Researcher: The surface this nanobody covers belongs to an FHA domain-containing protein from Variovorax, and it mixes strands, loops and a short stretch of helix. Here are the two chains, each numbered sequentially from its first residue.

Target: MPQLILMDARGQVRQIPIALPSVSLGRSPSSDVVLDSKRASRAHAVIEVDGPKVFIIDMHSLNGTLVNGELIDRHQLAHGDSIEIGTVELRYVAQDQVLSEDEAMRLLTAPTLDTSAPGWDDWDYETERADVRGSLLQRSH

Starting nanobody: QVQLQESGGGLVQPGGSLRLSCAASGSISNFFMSGWYRQPPGKQREWVATIMRSGITDYADSVKGRFAISRDNAKNTVYLQMNDLKPEDTAVYYCNAFYEGQQSWGQGTQVTVSS

Predicted structure:
Amino acid sequence: MPQLILMDARGQVRQIPIALPSVSLGRSPSSDVVLDSKRASRAHAVIEVDGPKVFIIDMHSLNGTLVNGELIDRHQLAHGDSIEIGTVELRYVAQDQVLSEDEAMRLLTAPTLDTSAPGWDDWDYETERADVRGSLLQRSH
Amino acid sequence: QVQLQESGGGLVQPGGSLRLSCAASGSISNFFMSGWYRQPPGKQREWVATIMRSGITDYADSVKGRFAISRDNAKNTVYLQMNDLKPEDTAVYYCNAFYEGQQSWGQGTQVTVSS
Repeated sequence: MPQLILMDARGQVRQIPIALPSVSLGRSPSSDVVLDSKRASRAHAVIEVDGPKVFIIDMHSLNGTLVNGELIDRHQLAHGDSIEIGTVELRYVAQDQVLSEDEAMRLLTAPTLDTSAPGWDDWDYETERADVRGSLLQRSH
Repeated sequence: QVQLQESGGGLVQPGGSLRLSCAASGSISNFFMSGWYRQPPGKQREWVATIMRSGITDYADSVKGRFAISRDNAKNTVYLQMNDLKPEDTAVYYCNAFYEGQQSWGQGTQVTVSS
């Protein structure tokens, strides 16, 4: 059973199995996964299971959803994908076993953001992404 | 392991400002996140502010608009700018960081806001 491993801005870690065909993520208390971040929209994103495939879908959030450092509308999740929603960091784990707290922490805090984002070397990515992030942070007050 | 050392605490009058520094013994560019906590007299330690690896920041409601967290990767230092200080801001302030599956804490610096 795939999982999400989350860390909020306070350093609190949660492991959440993706046991439903649709899992809502947001600041709203009615979300399946409640995000403790004022920079997250109330209905921010949804994870949807389609057979063997798992997708994350941004629900037109104010600040966007980043996967492996890139803003997405809809993205098929692969094992180890790094997801950022507001000040919550998430890691997608395709494993069917619950990790220990130490294993989850090591996966979350790995020094390399991900193995699938080599485009950083090809562009002034920080300038383009920082501008978007800065604008979103300013507008999300 | 990375060691953290806070400095910049002291005695200040209400409405005053202080800037706390958290010097790291290693590169902070690899910190997953870093932040500030405080322990008021006779109370439990409470979260103050966080800066993520991406540069996004977040604050406790009690300090939002008055405090600003920042970092300088070249100096391996995380800062907390504290403005419009109030007596309830009196505490020992601690920095922390998460990196490579580990969490580190500093030793703390005293901030006292008193007339």

What does that surface offer a binder?

Modeller: It offers greasy patches among charges. The target's strands contribute Met7, Asp8, Glu84, Val88, Glu89 and Arg91. Its loops add Ala9, Arg10, Lys38, Arg39, Thr87 and Thr109, and a helix supplies Leu107 and Leu108. FHA domains are best known for recognising phosphothreonine-containing peptides. Structures and outcomes here are computed, not measured: a model generates each interface, and the effect on binding is predicted by scoring it.

Researcher: The starting design is the current lead, then. Take Y99W first, in CDR3. What does the larger ring do?

Modeller: The predicted effect is neutral, so the current lead stays as it is. Binder Tyr99 sits at the rim of the interface, only just reaching target Thr109, and Trp99 does no more. A bigger aromatic probably adds little where there is so little target surface to cover.

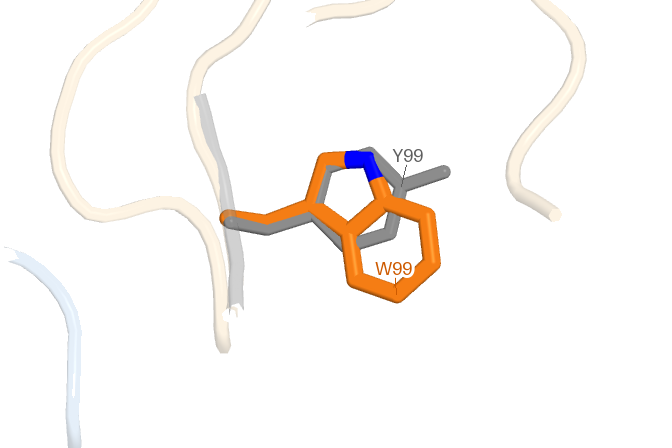
Close-up of Y99W, with the old side chain in gray and the new one in orange; target residues would be blue, but none is close enough to be drawn. These views use one predicted model apiece and draw its polar contacts as dashes; the text follows the consensus of the predictions, so the two can differ.

Researcher: Next is R53Y + S54A + F98I, two changes in CDR2 and one in CDR3.

Modeller: Predicted affinity is lower, and the lead is unchanged. In the lead, Ser54 hydrogen-bonds to target Glu84, Phe98 rests against Met7, Gly11 and Met105, and Arg53 lies loosely near Ala110 and Pro111. The variant gives no placement reliable enough to read new contacts from. Alanine has no hydroxyl, so losing the Glu84 bond may contribute, but the three changes can't be separated.

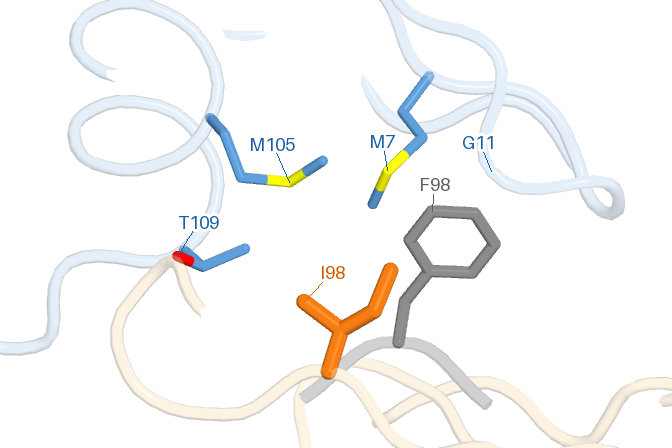
Close-up of F98I, with target residues Met7, Gly11, Met105 and Thr109.

Researcher: Now a single change in CDR1, M33Y. Does a ring suit that spot?

Modeller: It is predicted to diminish binding by a large margin, so Met33 remains. In the lead, that methionine lies against target Met7, one flexible, greasy side chain on another. With Tyr33 the model finds no dependable pose. A likely reason is that a rigid ring can't adapt to the site as methionine's flexible chain does.

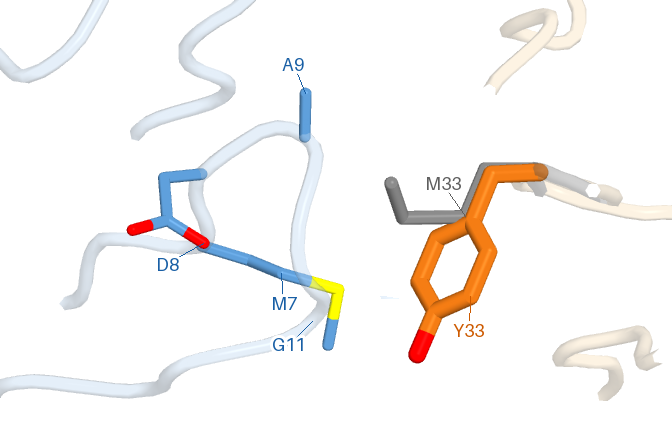
Close-up of M33Y laid onto the earlier design's pose, with target residues Met7, Asp8, Ala9 and Gly11.

Researcher: What about M33F + T50P + Y99D, one change in each CDR?

Modeller: The predicted effect is strongly negative, and none of the three is kept. Thr50 in the lead uses its side chain to hydrogen-bond to the backbone of target Ala9, and also packs against that residue. Proline has no hydroxyl to make that bond, which may be part of the problem. Still, the variant has no trustworthy pose, and the blame can't be divided among Phe33, Pro50 and Asp99.

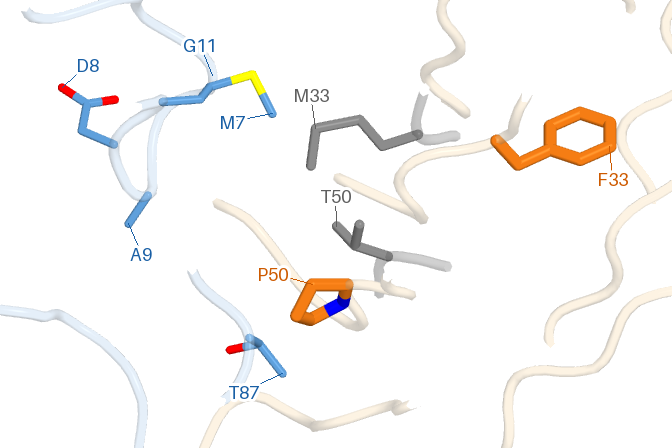
Close-up of M33F and T50P, with target residues Met7, Asp8, Ala9, Gly11 and Thr87.

Researcher: Back to CDR1 with F32L on its own. Phe32 touches Met7, Glu89, Leu108 and Thr109 on the target, so what happens with a smaller side chain?

Modeller: Predicted affinity is much higher, and this variant becomes the current lead. Leu32 keeps Met7, Glu89 and Thr109 but gives up Leu108. The binder also shifts, and Met52 now packs on target Glu84. One new feature looks unhelpful: binder Arg53 comes near Arg91, which carries the same charge. These contacts don't explain why the gain is so large.

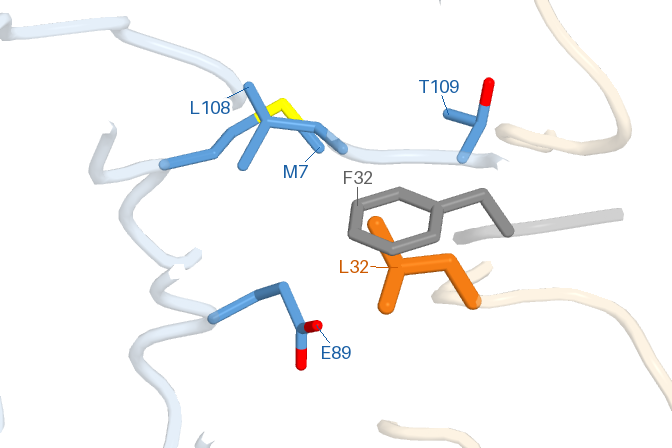
Close-up of F32L, with target residues Met7, Glu89, Leu108 and Thr109.

Researcher: On that lead, try I56L + G101N, in CDR2 and CDR3.

Modeller: The pair is predicted to boost binding, so both changes are carried forward. Ile56 packs only on target Arg39, whereas Leu56 covers Arg39, Asn63 and Gly86. At position 101, a backbone hydrogen bond to Thr109 is present before and after, so the asparagine side chain isn't what makes it. The broader greasy contact at 56 is a plausible source of the gain, but the pose differs and the two changes arrive together.

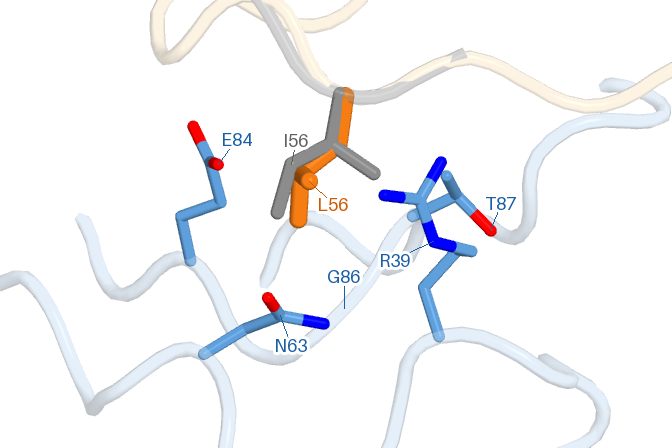
Close-up of I56L, the old binder laid onto the new pose, with target residues Arg39, Asn63, Glu84, Gly86 and Thr87.

Researcher: M52L next, a single change in CDR2. It swaps one greasy residue for another.

Modeller: Predicted affinity is far lower, and Met52 stays. In the current lead it reaches across target Glu84, Thr87, Val88 and Glu89. Leu52 keeps only Glu84 and Thr87, in a different pose. Leucine is shorter, so it probably can't span the same stretch of strand. Being greasy isn't enough here; length seems to matter too.

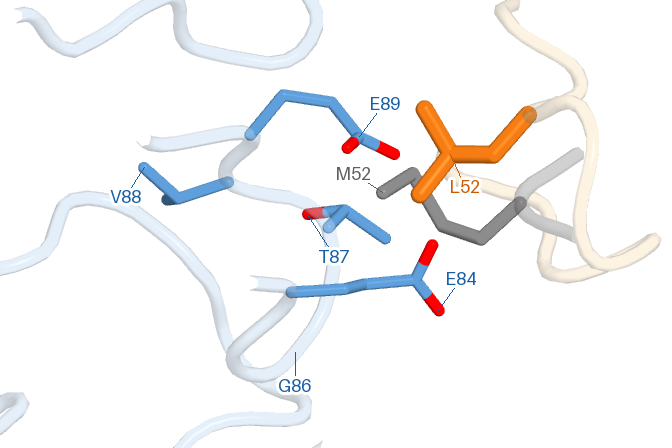
Close-up of M52L, with target residues Glu84, Gly86, Thr87, Val88 and Glu89.

Researcher: Then N30S + L56R + F98Y, which touches all three CDRs.

Modeller: This combination is predicted to diminish binding severely, so the lead holds. Asn30 has no steady contact to lose. Leu56 has its packing on Arg39, Asn63 and Gly86, and Phe98 rests on Met7. No convincing pose emerges for the variant. Arg56 would bring a positive charge towards target Arg39, and that repulsion may hurt, though the triple doesn't isolate it.

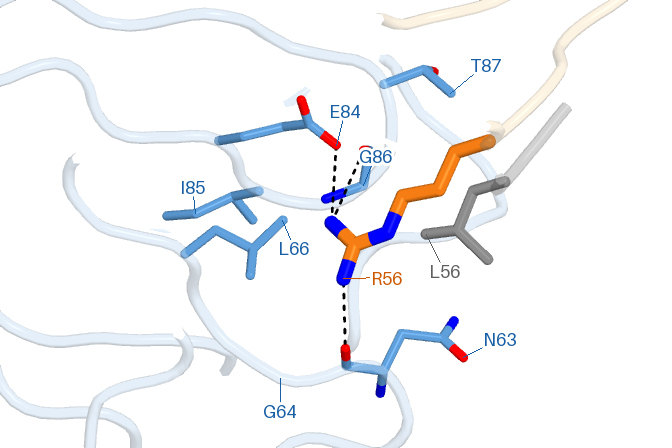
Close-up of L56R, with target residues Asn63, Gly64, Leu66, Glu84, Ile85, Gly86 and Thr87.

Researcher: M52L comes up again, this time as M52L + Y99D. Does the partner alter the picture?

Modeller: The predicted effect is again strongly negative, and the lead doesn't change. Leu52 now packs on target Thr87 and Glu89, still short of methionine's four residues. Asp99 does gain a backbone hydrogen bond to Thr109, where Tyr99 had only a loose touch. That bond doesn't rescue the variant. The shorter side chain at 52 remains the likelier weakness, since M52L alone also does badly.

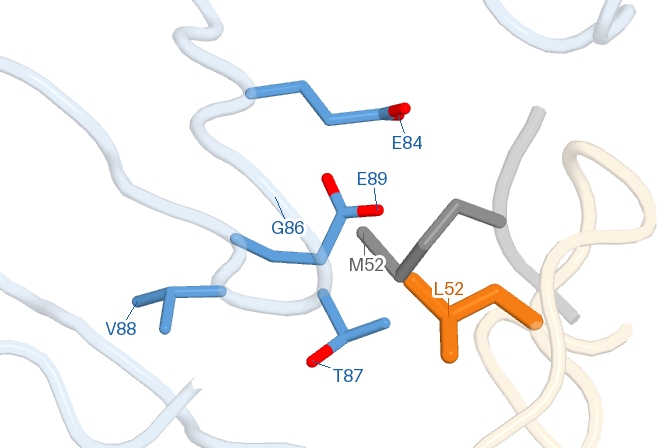
Close-up of M52L from the M52L + Y99D variant, with target residues Glu84, Gly86, Thr87, Val88 and Glu89.

Researcher: What of a larger residue at 52, in M52Y + N101I + Q102H?

Modeller: Predicted affinity drops a long way, and all three changes are left behind. The lead has Met52 along the strand, while Asn101 and Gln102 each make a backbone-to-backbone hydrogen bond with target Thr109. The model can't place the variant with any assurance, so the fate of those bonds is unknown. Tyrosine is stiffer than methionine and may follow this surface less well, but the other two changes could matter as much.

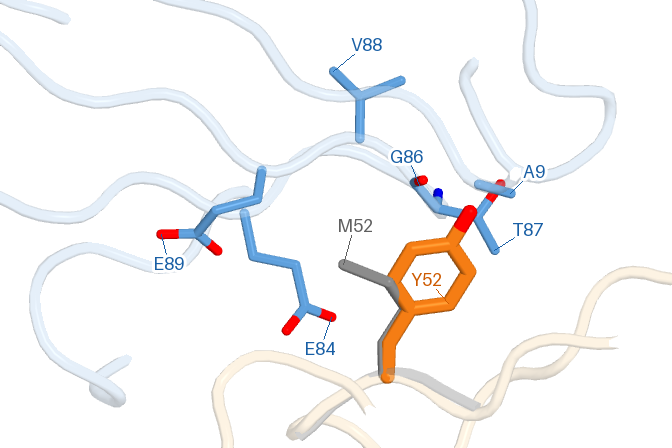
Close-up of M52Y laid onto the earlier design's pose, with target residues Ala9, Glu84, Gly86, Thr87, Val88 and Glu89.

Researcher: Now L56Y + F98M, in CDR2 and CDR3.

Modeller: It is predicted to diminish binding sharply, so Leu56 and Phe98 stay for now. Leu56 sits over Arg39, Asn63 and Gly86, and Phe98 over Met7. Neither replacement can be judged by its contacts, because the predicted placement is unreliable. Tyr56 is bulkier and more polar than leucine, which may suit that spot poorly, but the pair leaves the cause open.

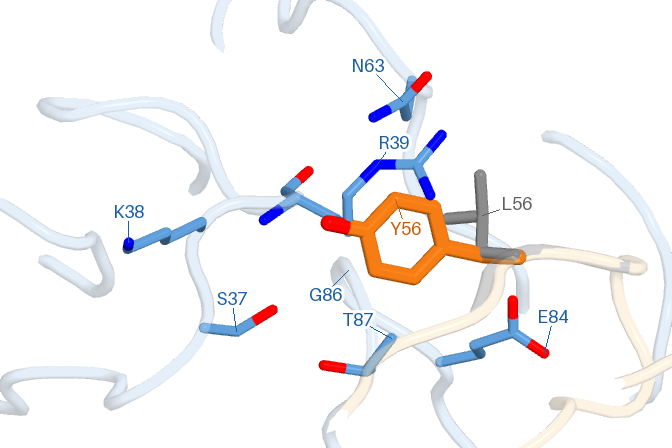
Close-up of L56Y laid onto the earlier design's pose, with target residues Ser37, Lys38, Arg39, Asn63, Glu84, Gly86 and Thr87.

Researcher: N30S + L32F + F98N restores the original phenylalanine at 32. Where does that lead?

Modeller: Predicted affinity is higher, and this variant takes over as the current lead. Leu32 packs on target Glu89 alone, while Phe32 packs on both Glu89 and Arg91. Asn98 still rests on Met7, and Ser30, like Asn30, has no steady contact. The pose shifts as well: Met33 gains Asp8 but loses Ala9 and Glu89, Met52 loses Glu89, and Asn101 now packs on Leu107. An aromatic ring can sit favourably beside arginine's positive charge, which may help, though no single change can claim the credit.

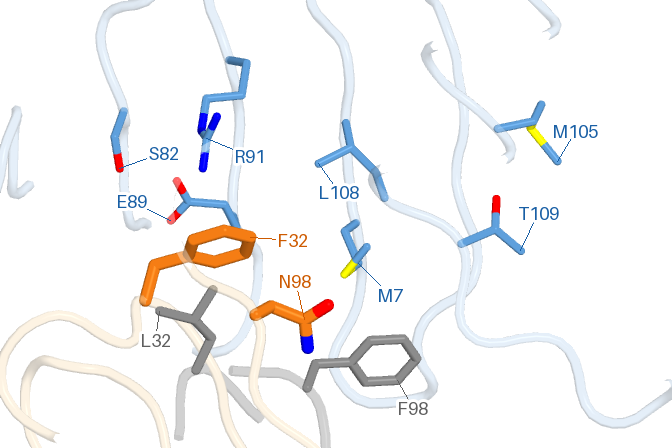
Close-up of L32F and F98N, with target residues Met7, Ser82, Glu89, Arg91, Met105, Leu108 and Thr109.

Researcher: From there, F32G + T50S + E100D makes three side chains smaller.

Modeller: The predicted effect is negative, and the lead stands. Gly32 hardly meets Glu89 and no longer covers Arg91. Ser50 keeps both the hydrogen bond to Ala9's backbone and the packing there. Asp100 loses the backbone hydrogen bond that Glu100 makes to Arg91, and Asn101 leaves Leu107. Met33 gains packing and a backbone hydrogen bond at Glu89, and Tyr37 packs on Arg10, yet the balance is still unfavourable. Glycine has no side chain to cover the surface, a likely part of the loss.

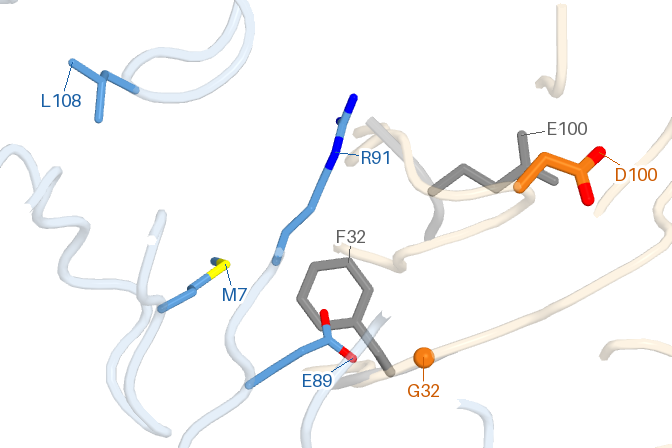
Close-up of F32G and E100D, with target residues Met7, Glu89, Arg91 and Leu108.

Researcher: And T50N + N101T?

Modeller: Predicted affinity is much lower, so Thr50 and Asn101 are retained. Thr50 holds Ala9 as before, and Asn101 hydrogen-bonds to target Arg91 while packing on Leu107. The variant has no pose worth reading in detail. Asn50 can still hydrogen-bond, but it is larger than threonine and may not fit as well. Whether 50 or 101 does the damage is unresolved.

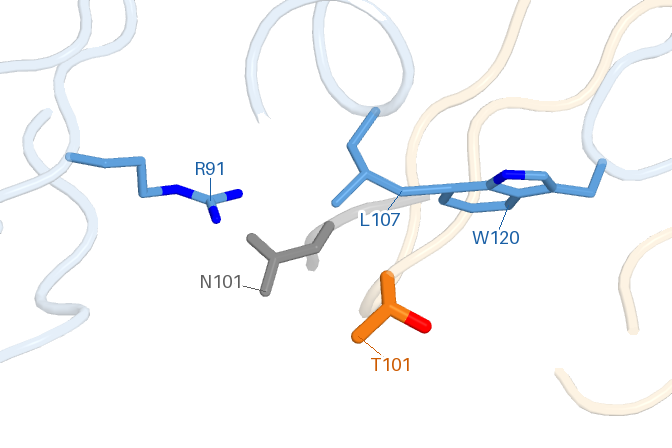
Close-up of N101T laid onto the earlier design's pose, with target residues Arg91, Leu107 and Trp120.

Researcher: M33F has only appeared in company so far. What does it do alone?

Modeller: Alone, it is predicted to diminish binding heavily, and Met33 is kept. That methionine now packs on target Met7 and Asp8. Phe33 yields no settled pose, much like Tyr33 earlier. Since phenylalanine lacks tyrosine's hydroxyl, polarity can't be the whole story; the stiffness of a ring is the simpler guess for both.

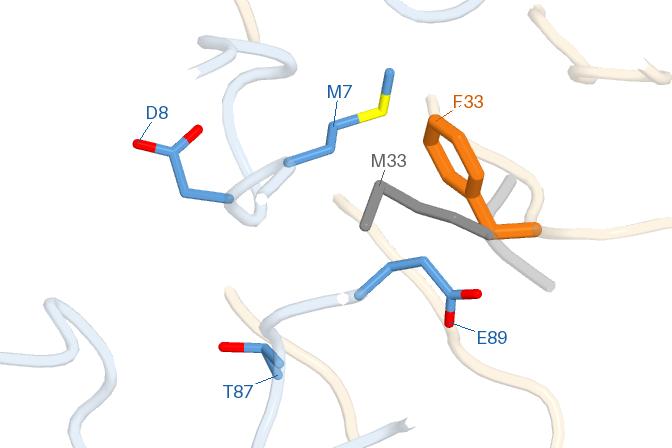
Close-up of M33F laid onto the earlier design's pose, with target residues Met7, Asp8, Thr87 and Glu89.

Researcher: Then D58Y + N96F + E100D, one change in CDR2 and two in CDR3.

Modeller: The predicted effect is strongly negative, and the lead is untouched. Asp58 packs on target Thr87, Glu100 makes its backbone hydrogen bond to Arg91, and Asn96 has no steady contact. The variant's pose is too uncertain to show what replaces them. Tyr58 puts a large ring where a small, charged residue sits, which may crowd the site, but the three changes remain tangled.

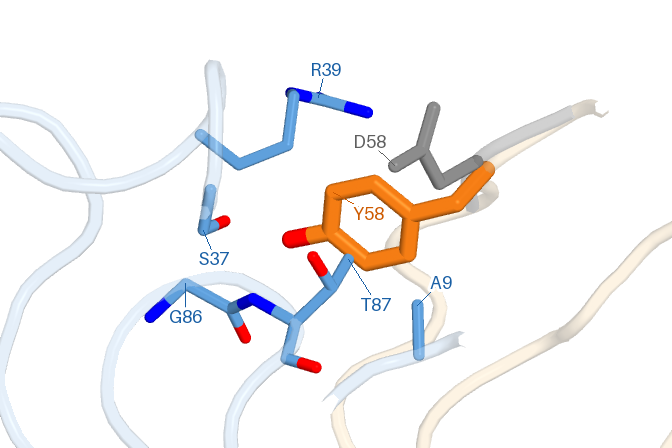
Close-up of D58Y laid onto the earlier design's pose, with target residues Ala9, Ser37, Arg39, Gly86 and Thr87.

Researcher: Which design finishes as the overall best, and how does it compare with the start?

Modeller: It is the N30S + L32F + F98N variant, which also carries I56L and G101N from before. Its predicted affinity is far higher than the starting design's, and its predicted interface is confident. Position 32 ends as the phenylalanine it began with.

Final nanobody: QVQLQESGGGLVQPGGSLRLSCAASGSISSFFMSGWYRQPPGKQREWVATIMRSGLTDYADSVKGRFAISRDNAKNTVYLQMNDLKPEDTAVYYCNANYENQQSWGQGTQVTVSS

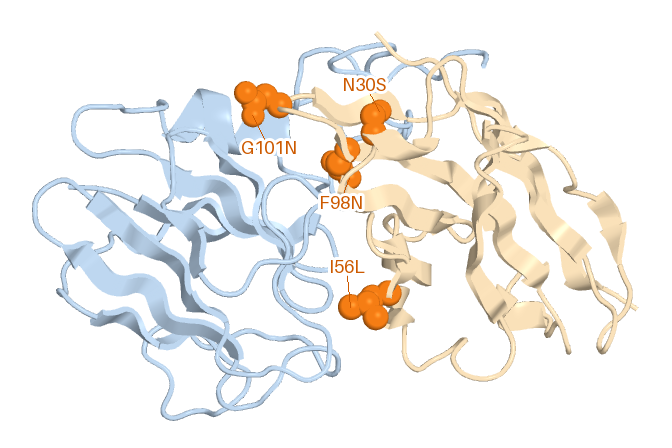
The whole final complex, target pale blue and binder pale orange, with the side chains that differ from the start as orange spheres.

Researcher: So what does this target want from a binder?

Modeller: The predictions favor flexible, greasy side chains at two central positions. Met33 lies on Met7 and Asp8, and both aromatic rings tried there alone fare far worse. Met52 spans Glu84, Thr87 and Val88, and leucine alone is a large step down.

Around them, the needs are more specific. Position 50 suits a small residue with a hydroxyl to hold Ala9's backbone: serine keeps that contact, while proline and asparagine appear only in poor combinations. Ser54 hydrogen-bonds to Glu84, so a polar side chain looks worth keeping. Leucine at 56 covers Arg39, Asn63 and Gly86; arginine and tyrosine there both belong to variants that do badly.

Position 32 depends on its surroundings. Leucine is much better in the starting design, yet phenylalanine returns in a later gain and reaches Arg91. Glycine there comes with a loss. In CDR3, Asn98 rests on Met7, Asn101 meets Arg91 and Leu107, and Glu100 offers its backbone to Arg91. Keeping these is sensible, though no trial isolates any of them.

What to avoid, as far as the predictions go, is a ring at 33, a shortened side chain at 52, and probably extra positive charge near Lys38 and Arg39. Binder Lys64 already sits close to Lys38 in the final design, so that is a remaining blemish. Whether any of these designs really binds is unknown.